Editing a nanobody against a bacterial DUF7718 domain-containing protein

The starting design was a nanobody of 117 residues that sat against the strands of its target, a bacterial DUF7718 domain-containing protein. All structures and binding effects described here were predicted, and none was measured.

Target sequence: MDKEYFLELEEKTIVYVHFKTEKGYVTEFVVKLLSAFEGEWHEILRYDSGHGCPHKDILNTDGKVTRKIWYDFLDNGQALTMAIKDIKDNFEFYKERYQKWLKEY

Starting binder: EVQLVESGGGLVQPGGSLTLSCAASGFAVNEVIMAWYRQAPGKKRELVAYINTVGQLDYMKSVKGRFTISRDNAKNSVYLQMNSLRAEDTAVYYCAALSISRVRLYWGQGTLVTVSS

The predicted pose of the binder on its target:
């Protein structure tokens, strides 16, 4: 099974979700926080299951990963649930931090 | 140039039906995630239904079994068939398209649906 969708968290801010399951187990996932600033859309951070382990990528304004946080103690299903919850609970903080970086550069 | 143009809104009695259409230009509707959102006065815009690039679809709980999203690639259009309409379905309905490859979300202008006895 393959699910891919997005949810609007507030105006100009969405969470994108893509995951695959086999027999009820999450085999891979990507969750992205996307937001628009001054008419331009940015990927602010990403959770994904690549490289053999769930992880969170923090992106800079050039779209490069500046920090990775590894969750080797979680399976993909747990990590997917955590990723969606973290973004829904904390997107205002992540947006505010990212906007500071845009202004500085 | 990307455009999303909704049509088919109007006034309908409770229990009635409407079909909303969203005509897209500037991209192929099967290459992006297409969604219907709605916004009632004083409320946040909420997801109603989506159809993704591989044709998988889902609905919000309150409309499941009453609404049907569909896609016509030849007409480059997405539809929302709304049956058994209720007063709480009254809202401006928006067509939305998310392109992950372009990192961009597009919105239409909206079409008003009023369900009133």

Residues were numbered sequentially along each chain, without an antibody scheme. The binder's CDR2 loop met target residues Asp2 to Tyr5, while its CDR3 covered a largely hydrophobic patch that included target Phe6, Ile14, Tyr16 and Trp41. Ile33 of CDR1 lay against target Glu4, Tyr5, Phe6 and Tyr16, and the framework reached target Phe6, Leu7 and Glu8. Each new design was made from the best one so far, called the parent.

With asparagine 52 changed to serine in CDR2, the binder was predicted to bind far more tightly. Asparagine had only rested against target Glu4, whereas serine also hydrogen-bonded to it. Binder Thr53 gained packing on Glu4 and binder Val54 on target Asp2, although binder Gln56 lost its bond to the Asp2 backbone. The smaller side chain probably let the loop settle closer. This design became the parent.

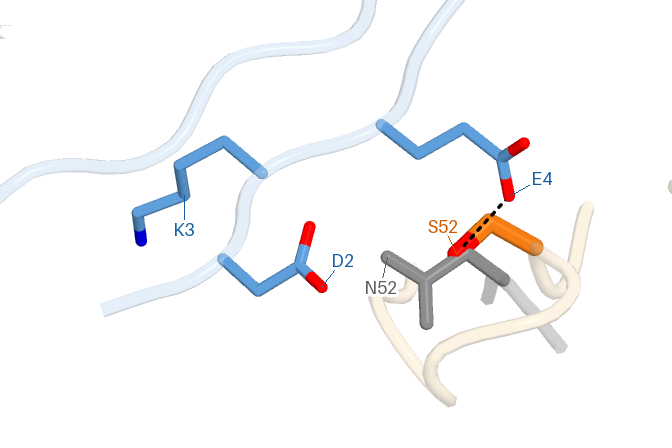
Asparagine 52 (gray) to serine (orange), with target Asp2, Lys3 and Glu4 in blue. Here and below, any dashes link polar atoms that lie close in one sampled model; a bond that most other predictions lack is treated as absent in the text.

In the computation, valine 54 to lysine greatly compromised binding. Packing on target Asp2 gave way to a salt bridge, and binder Gln56 regained its bond to the Asp2 backbone, but binder Ser52 lost its hydrogen bond to target Glu4. An exposed charge pair often gains little, because water already solvates both partners.

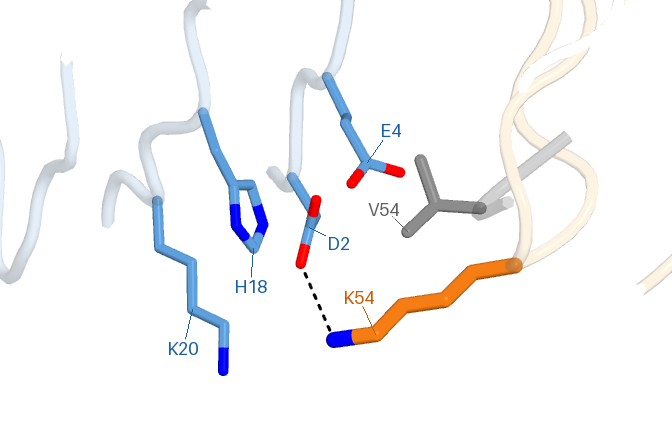
Valine 54 to lysine, with target Asp2, Glu4, His18 and Lys20.

The design with leucine 98 to glutamine, in CDR3, was a far weaker predicted hit than the parent. Leucine had lain against target Phe6 and Ile14, and the variant could not be placed reliably on the target. A polar amide presumably suited that greasy surface poorly.

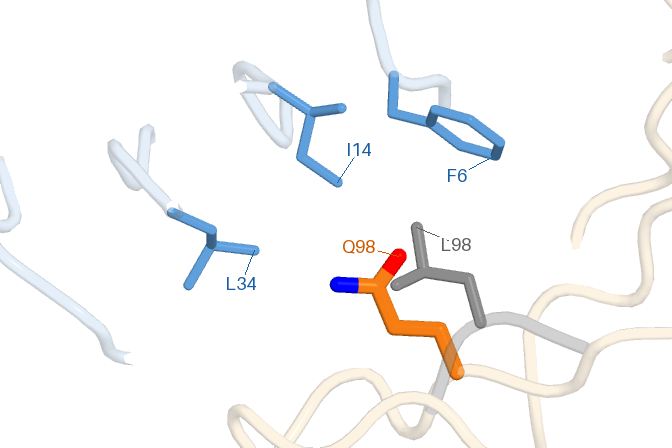
Leucine 98 to glutamine, with target Phe6, Ile14 and Leu34.

Modelled with the target, the valine 54 to histidine variant seemed a much weaker binder. Histidine still touched target Asp2, but binder Thr53 stopped packing on target Glu4, and framework Tyr37 lost a hydrogen bond to target Glu8. The bulkier ring may have shifted how the binder sat.

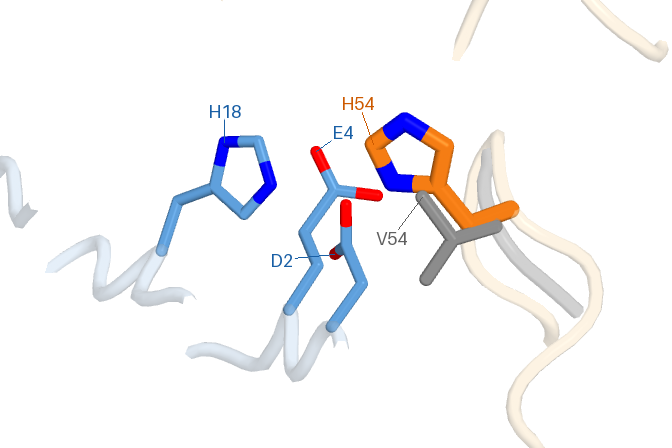
Valine 54 to histidine, with target Asp2, Glu4 and His18.

With leucine 105 changed to arginine in CDR3, the binder was expected to bind less tightly. Arginine kept the contact with target Trp41 and added a salt bridge to target Glu8. The contacts alone did not explain the loss, though placing a charge beside a hydrophobic patch may have been costly.

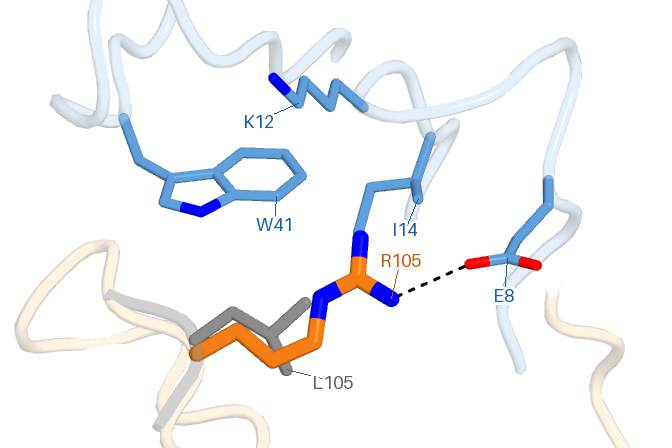
Leucine 105 to arginine, with target Glu8, Lys12, Ile14 and Trp41.

According to the prediction, valine 54 to glycine weakened binding. The contact with target Asp2 vanished, as did the parent's hydrogen bonds from Ser52 to target Glu4 and from Gln56 to the Glu4 backbone. Branched valine restricts a backbone where glycine frees it, so valine may have helped hold its neighbours in place.

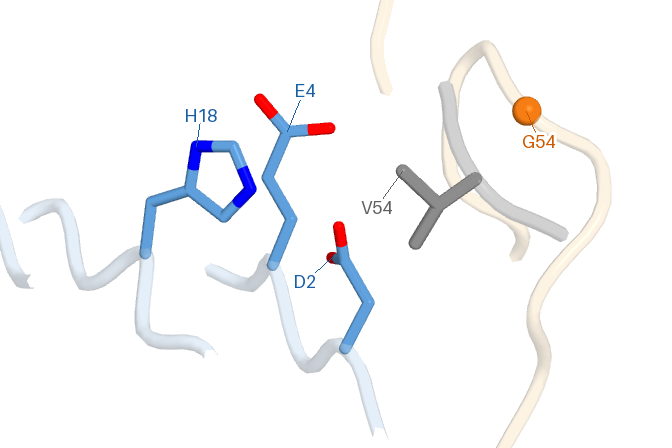
Valine 54 to glycine, with target Asp2, Glu4 and His18.

The design with leucine 98 to aspartate was computed to be a far weaker hit than the parent. No dependable binding arrangement emerged, so its contacts were unknown. Burying a carboxylate is expensive, and together with glutamine this result suggested that target Phe6 and Ile14 needed a nonpolar partner.

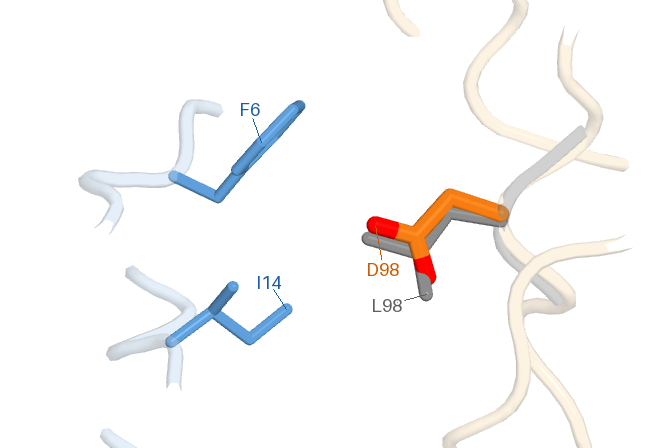
Leucine 98 to aspartate, laid onto the parent's pose, with target Phe6 and Ile14.

In the modelled complex, the glutamine 56 to asparagine variant seemed a stronger binder. Shorter by one methylene, this CDR2 residue kept the hydrogen bond to the backbone of target Glu4 and added packing against target Lys3. The shorter amide probably fitted the gap more closely. This design became the parent, carrying Ser52 and Asn56.

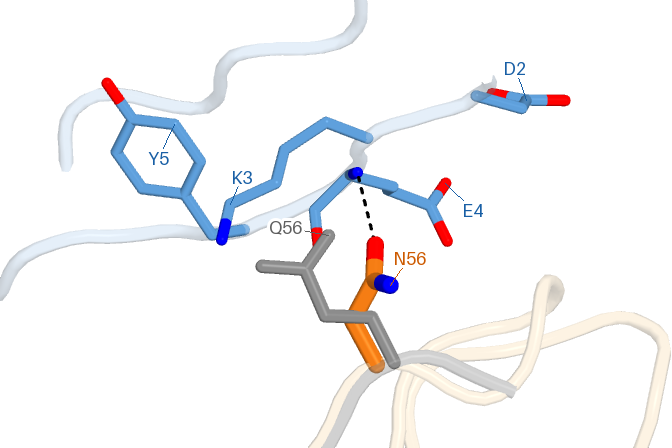
Glutamine 56 to asparagine, with target Asp2, Lys3, Glu4 and Tyr5.

With asparagine 56 changed to tyrosine, the binder was predicted to bind far less tightly. The ring lay against target Glu4 and Tyr5, but both the Lys3 contact and the bond to the Glu4 backbone were gone. Aromatic packing apparently could not replace an amide that paired with the target's main chain.

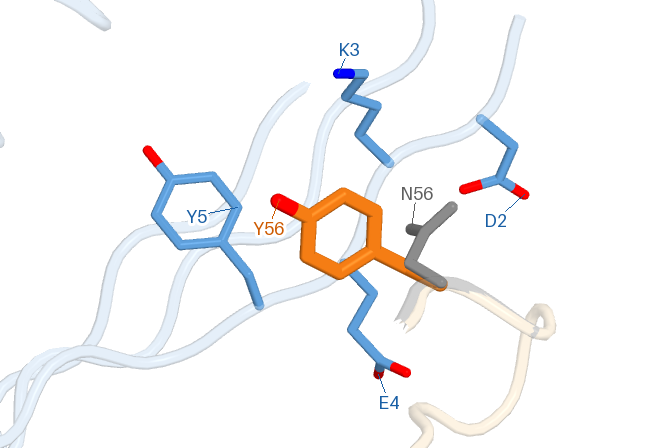
Asparagine 56 to tyrosine, with target Lys3, Glu4 and Tyr5.

In the computation, serine 52 to tyrosine severely compromised binding. Serine had nestled against target Glu4 and hydrogen-bonded to it, whereas the variant's placement was uncertain. Tyrosine also has a hydroxyl, but on a ring that was probably too large for the space.

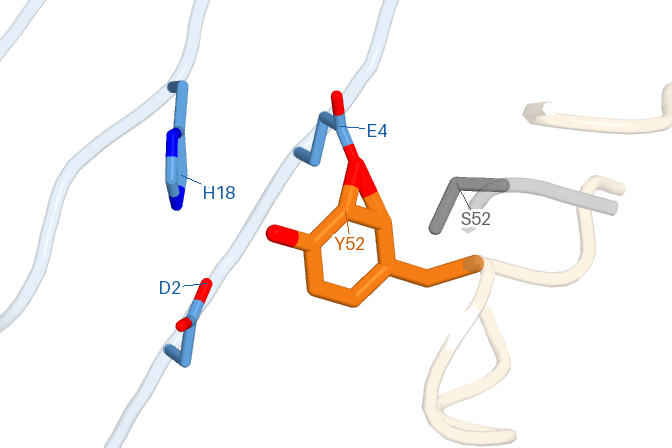
Serine 52 to tyrosine, with target Asp2, Glu4 and His18.

The design with serine 52 to glycine was a much weaker predicted hit than the parent. Glycine only grazed target Glu4 and made no hydrogen bond to it, and binder Asn56 lost its packing on target Lys3. Smallness alone seemed insufficient, which pointed to a role for the serine hydroxyl.

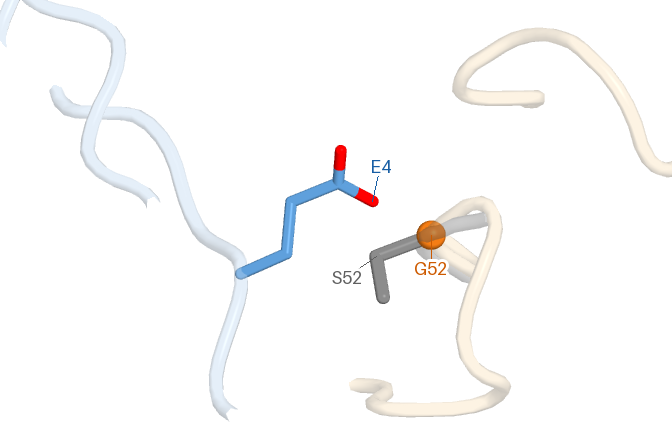
Serine 52 to glycine, with target Glu4.

Modelled with the target, the serine 52 to phenylalanine variant seemed a far weaker binder. The edit removed the hydroxyl that had bonded to target Glu4, and no trustworthy complex was obtained. As with tyrosine, crowding was a likely cause.

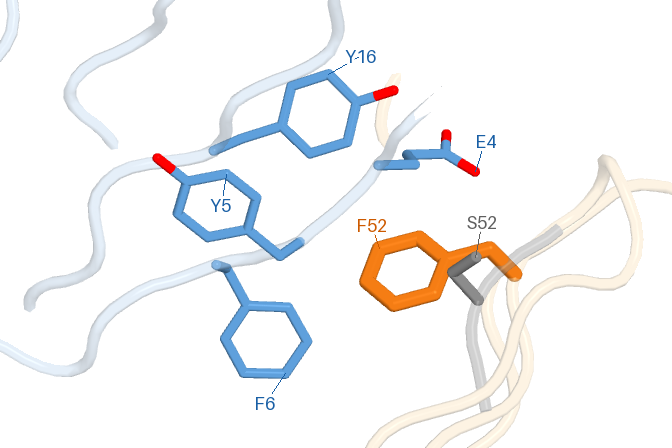
Serine 52 to phenylalanine, with target Glu4, Tyr5, Phe6 and Tyr16.

With valine 103 changed to tyrosine in CDR3, the binder was expected to bind much less tightly. Valine had rested on target Trp41 and His42. Tyrosine instead touched target Leu34 and Glu43 and hydrogen-bonded to the latter, while binder Ser52 lost its bond to target Glu4. Accommodating the ring may have disturbed the fit as far away as CDR2.

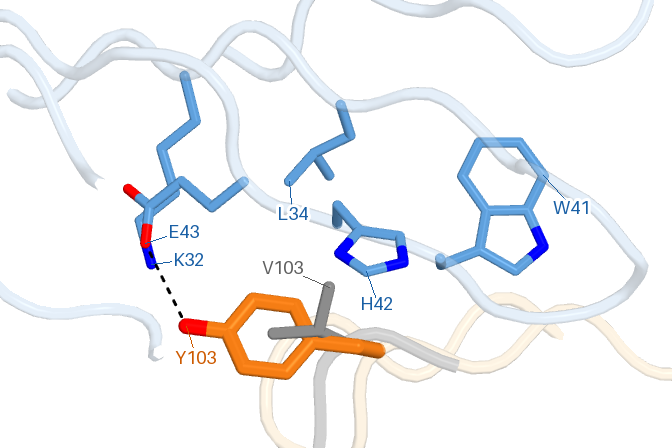
Valine 103 to tyrosine, with target Leu34, Trp41, His42 and Glu43.

According to the prediction, tyrosine 50 to asparagine, in CDR2, weakened binding. Tyrosine had covered target Tyr5 and Phe6 and bonded to the Phe6 backbone, whereas asparagine kept Tyr5 and bonded to the Glu4 backbone. Binder Ala35 and Tyr37 picked up contacts with Phe6, but binder Leu47 lost its own, and the hydrogen bonds from binder Tyr37 and Ser52 to target Glu8 and Glu4 disappeared. The rearrangement apparently did not make up for the missing ring.

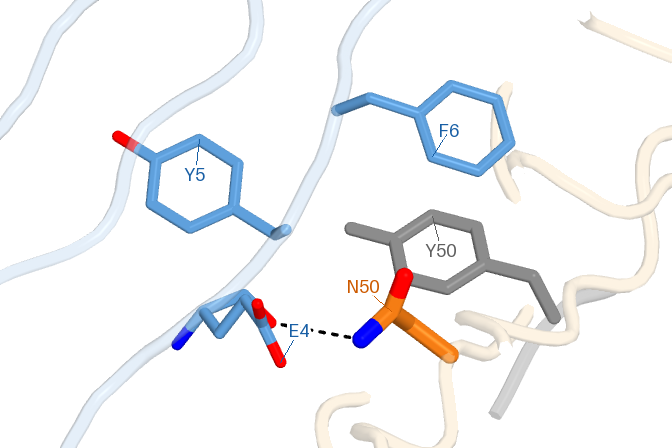
Tyrosine 50 to asparagine, with target Glu4, Tyr5 and Phe6.

The design combining serine 52 to threonine, serine 99 to aspartate, arginine 104 to serine and leucine 105 to phenylalanine was a stronger predicted hit than the parent. Binder Thr52 preserved the packing and hydrogen bond on target Glu4. In CDR3, position 99 made no lasting contact before or after, position 104 gave up a faint touch on target Trp41, and Phe105 reached target Ile14 as well as Trp41.

Elsewhere, binder Leu47 gained target Glu8 and binder Ile100 gained target Leu34, while binder Ile33 left Glu4 and binder Leu98 left Ile14. Because the edits came together, none could be credited alone. All four passed into the new parent.

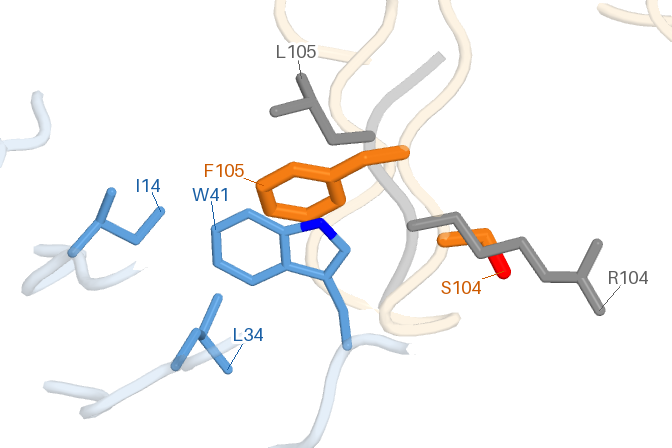
Leucine 105 to phenylalanine and arginine 104 to serine, with target Ile14, Leu34 and Trp41.

In the modelled complex, the threonine 53 to tyrosine variant seemed a far weaker binder. This CDR2 threonine had bonded to target Glu4 through both backbone and side chain. Tyrosine kept the backbone bond and the packing and reached target Tyr16, but lost the side-chain bond. Binder Tyr37 replaced Leu47 in packing on target Glu8, and binder Val103 gained target Leu34. The short hydroxyl was probably worth more than the added packing.

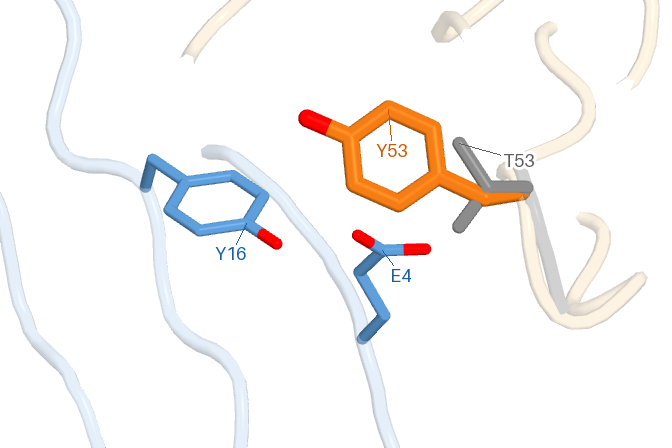
Threonine 53 to tyrosine, with target Glu4 and Tyr16.

With phenylalanine 105 changed to methionine, the binder was predicted to bind about as tightly as before. Methionine held target Trp41 but not Ile14, and binder Ile100 lost target Leu34. Neither those contacts nor an aromatic ring seemed essential, and the parent was kept.

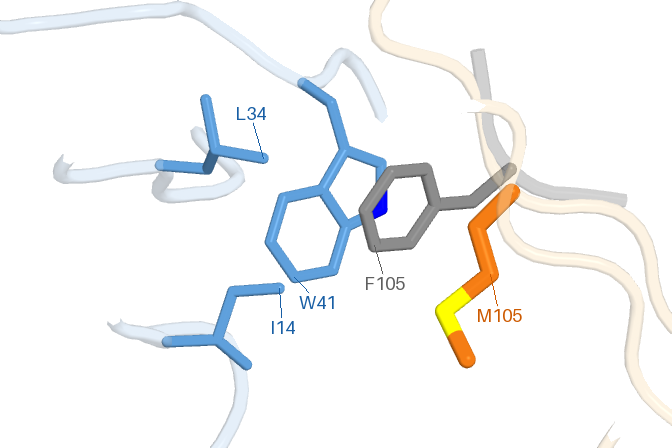
Phenylalanine 105 to methionine, with target Ile14, Leu34 and Trp41.

The best design overall differed from the start by Thr52, Asn56, Asp99, Ser104 and Phe105. It was predicted to bind far better than the starting design, and its interface was modelled with confidence.

Final binder: EVQLVESGGGLVQPGGSLTLSCAASGFAVNEVIMAWYRQAPGKKRELVAYITTVGNLDYMKSVKGRFTISRDNAKNSVYLQMNSLRAEDTAVYYCAALDISRVSFYWGQGTLVTVSS

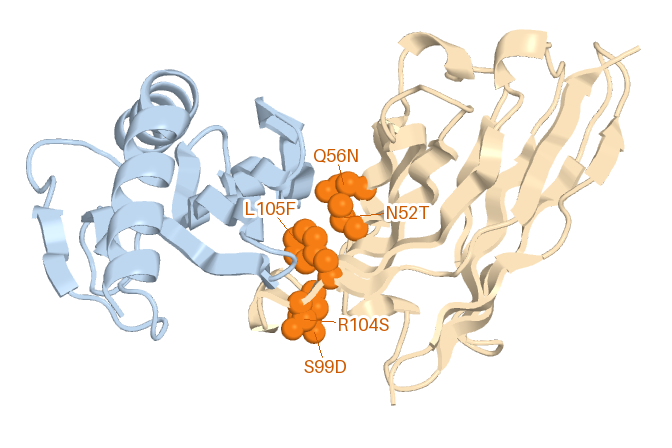
The final complex, with the target pale blue, the binder pale orange and the side chains that differ from the start as orange spheres.

The predictions favored short polar side chains around target Glu4: serine or threonine at binder position 52, threonine at 53, and asparagine at 56 to meet the target's backbone. Beside these, they favored binder Val54 against target Asp2 and binder Tyr50 across target Tyr5 and Phe6. On the hydrophobic patch they favored nonpolar partners, with binder Leu98 on target Phe6, binder Val103 on target Trp41 and His42, and phenylalanine or methionine at binder position 105 on Trp41. Binder Ile33, Tyr37, Leu47 and Ile100 completed the interface but were never varied.

The edits to avoid, by the same predictions, were aromatic rings at binder positions 52, 53, 54, 56 and 103, glycine at 52 or 54, a polar or charged residue at 98, and a small amide in place of the ring at 50. New salt bridges from 54 or 105 brought no predicted benefit, and every design seen to give up a hydrogen bond to target Glu4 was predicted to bind less well.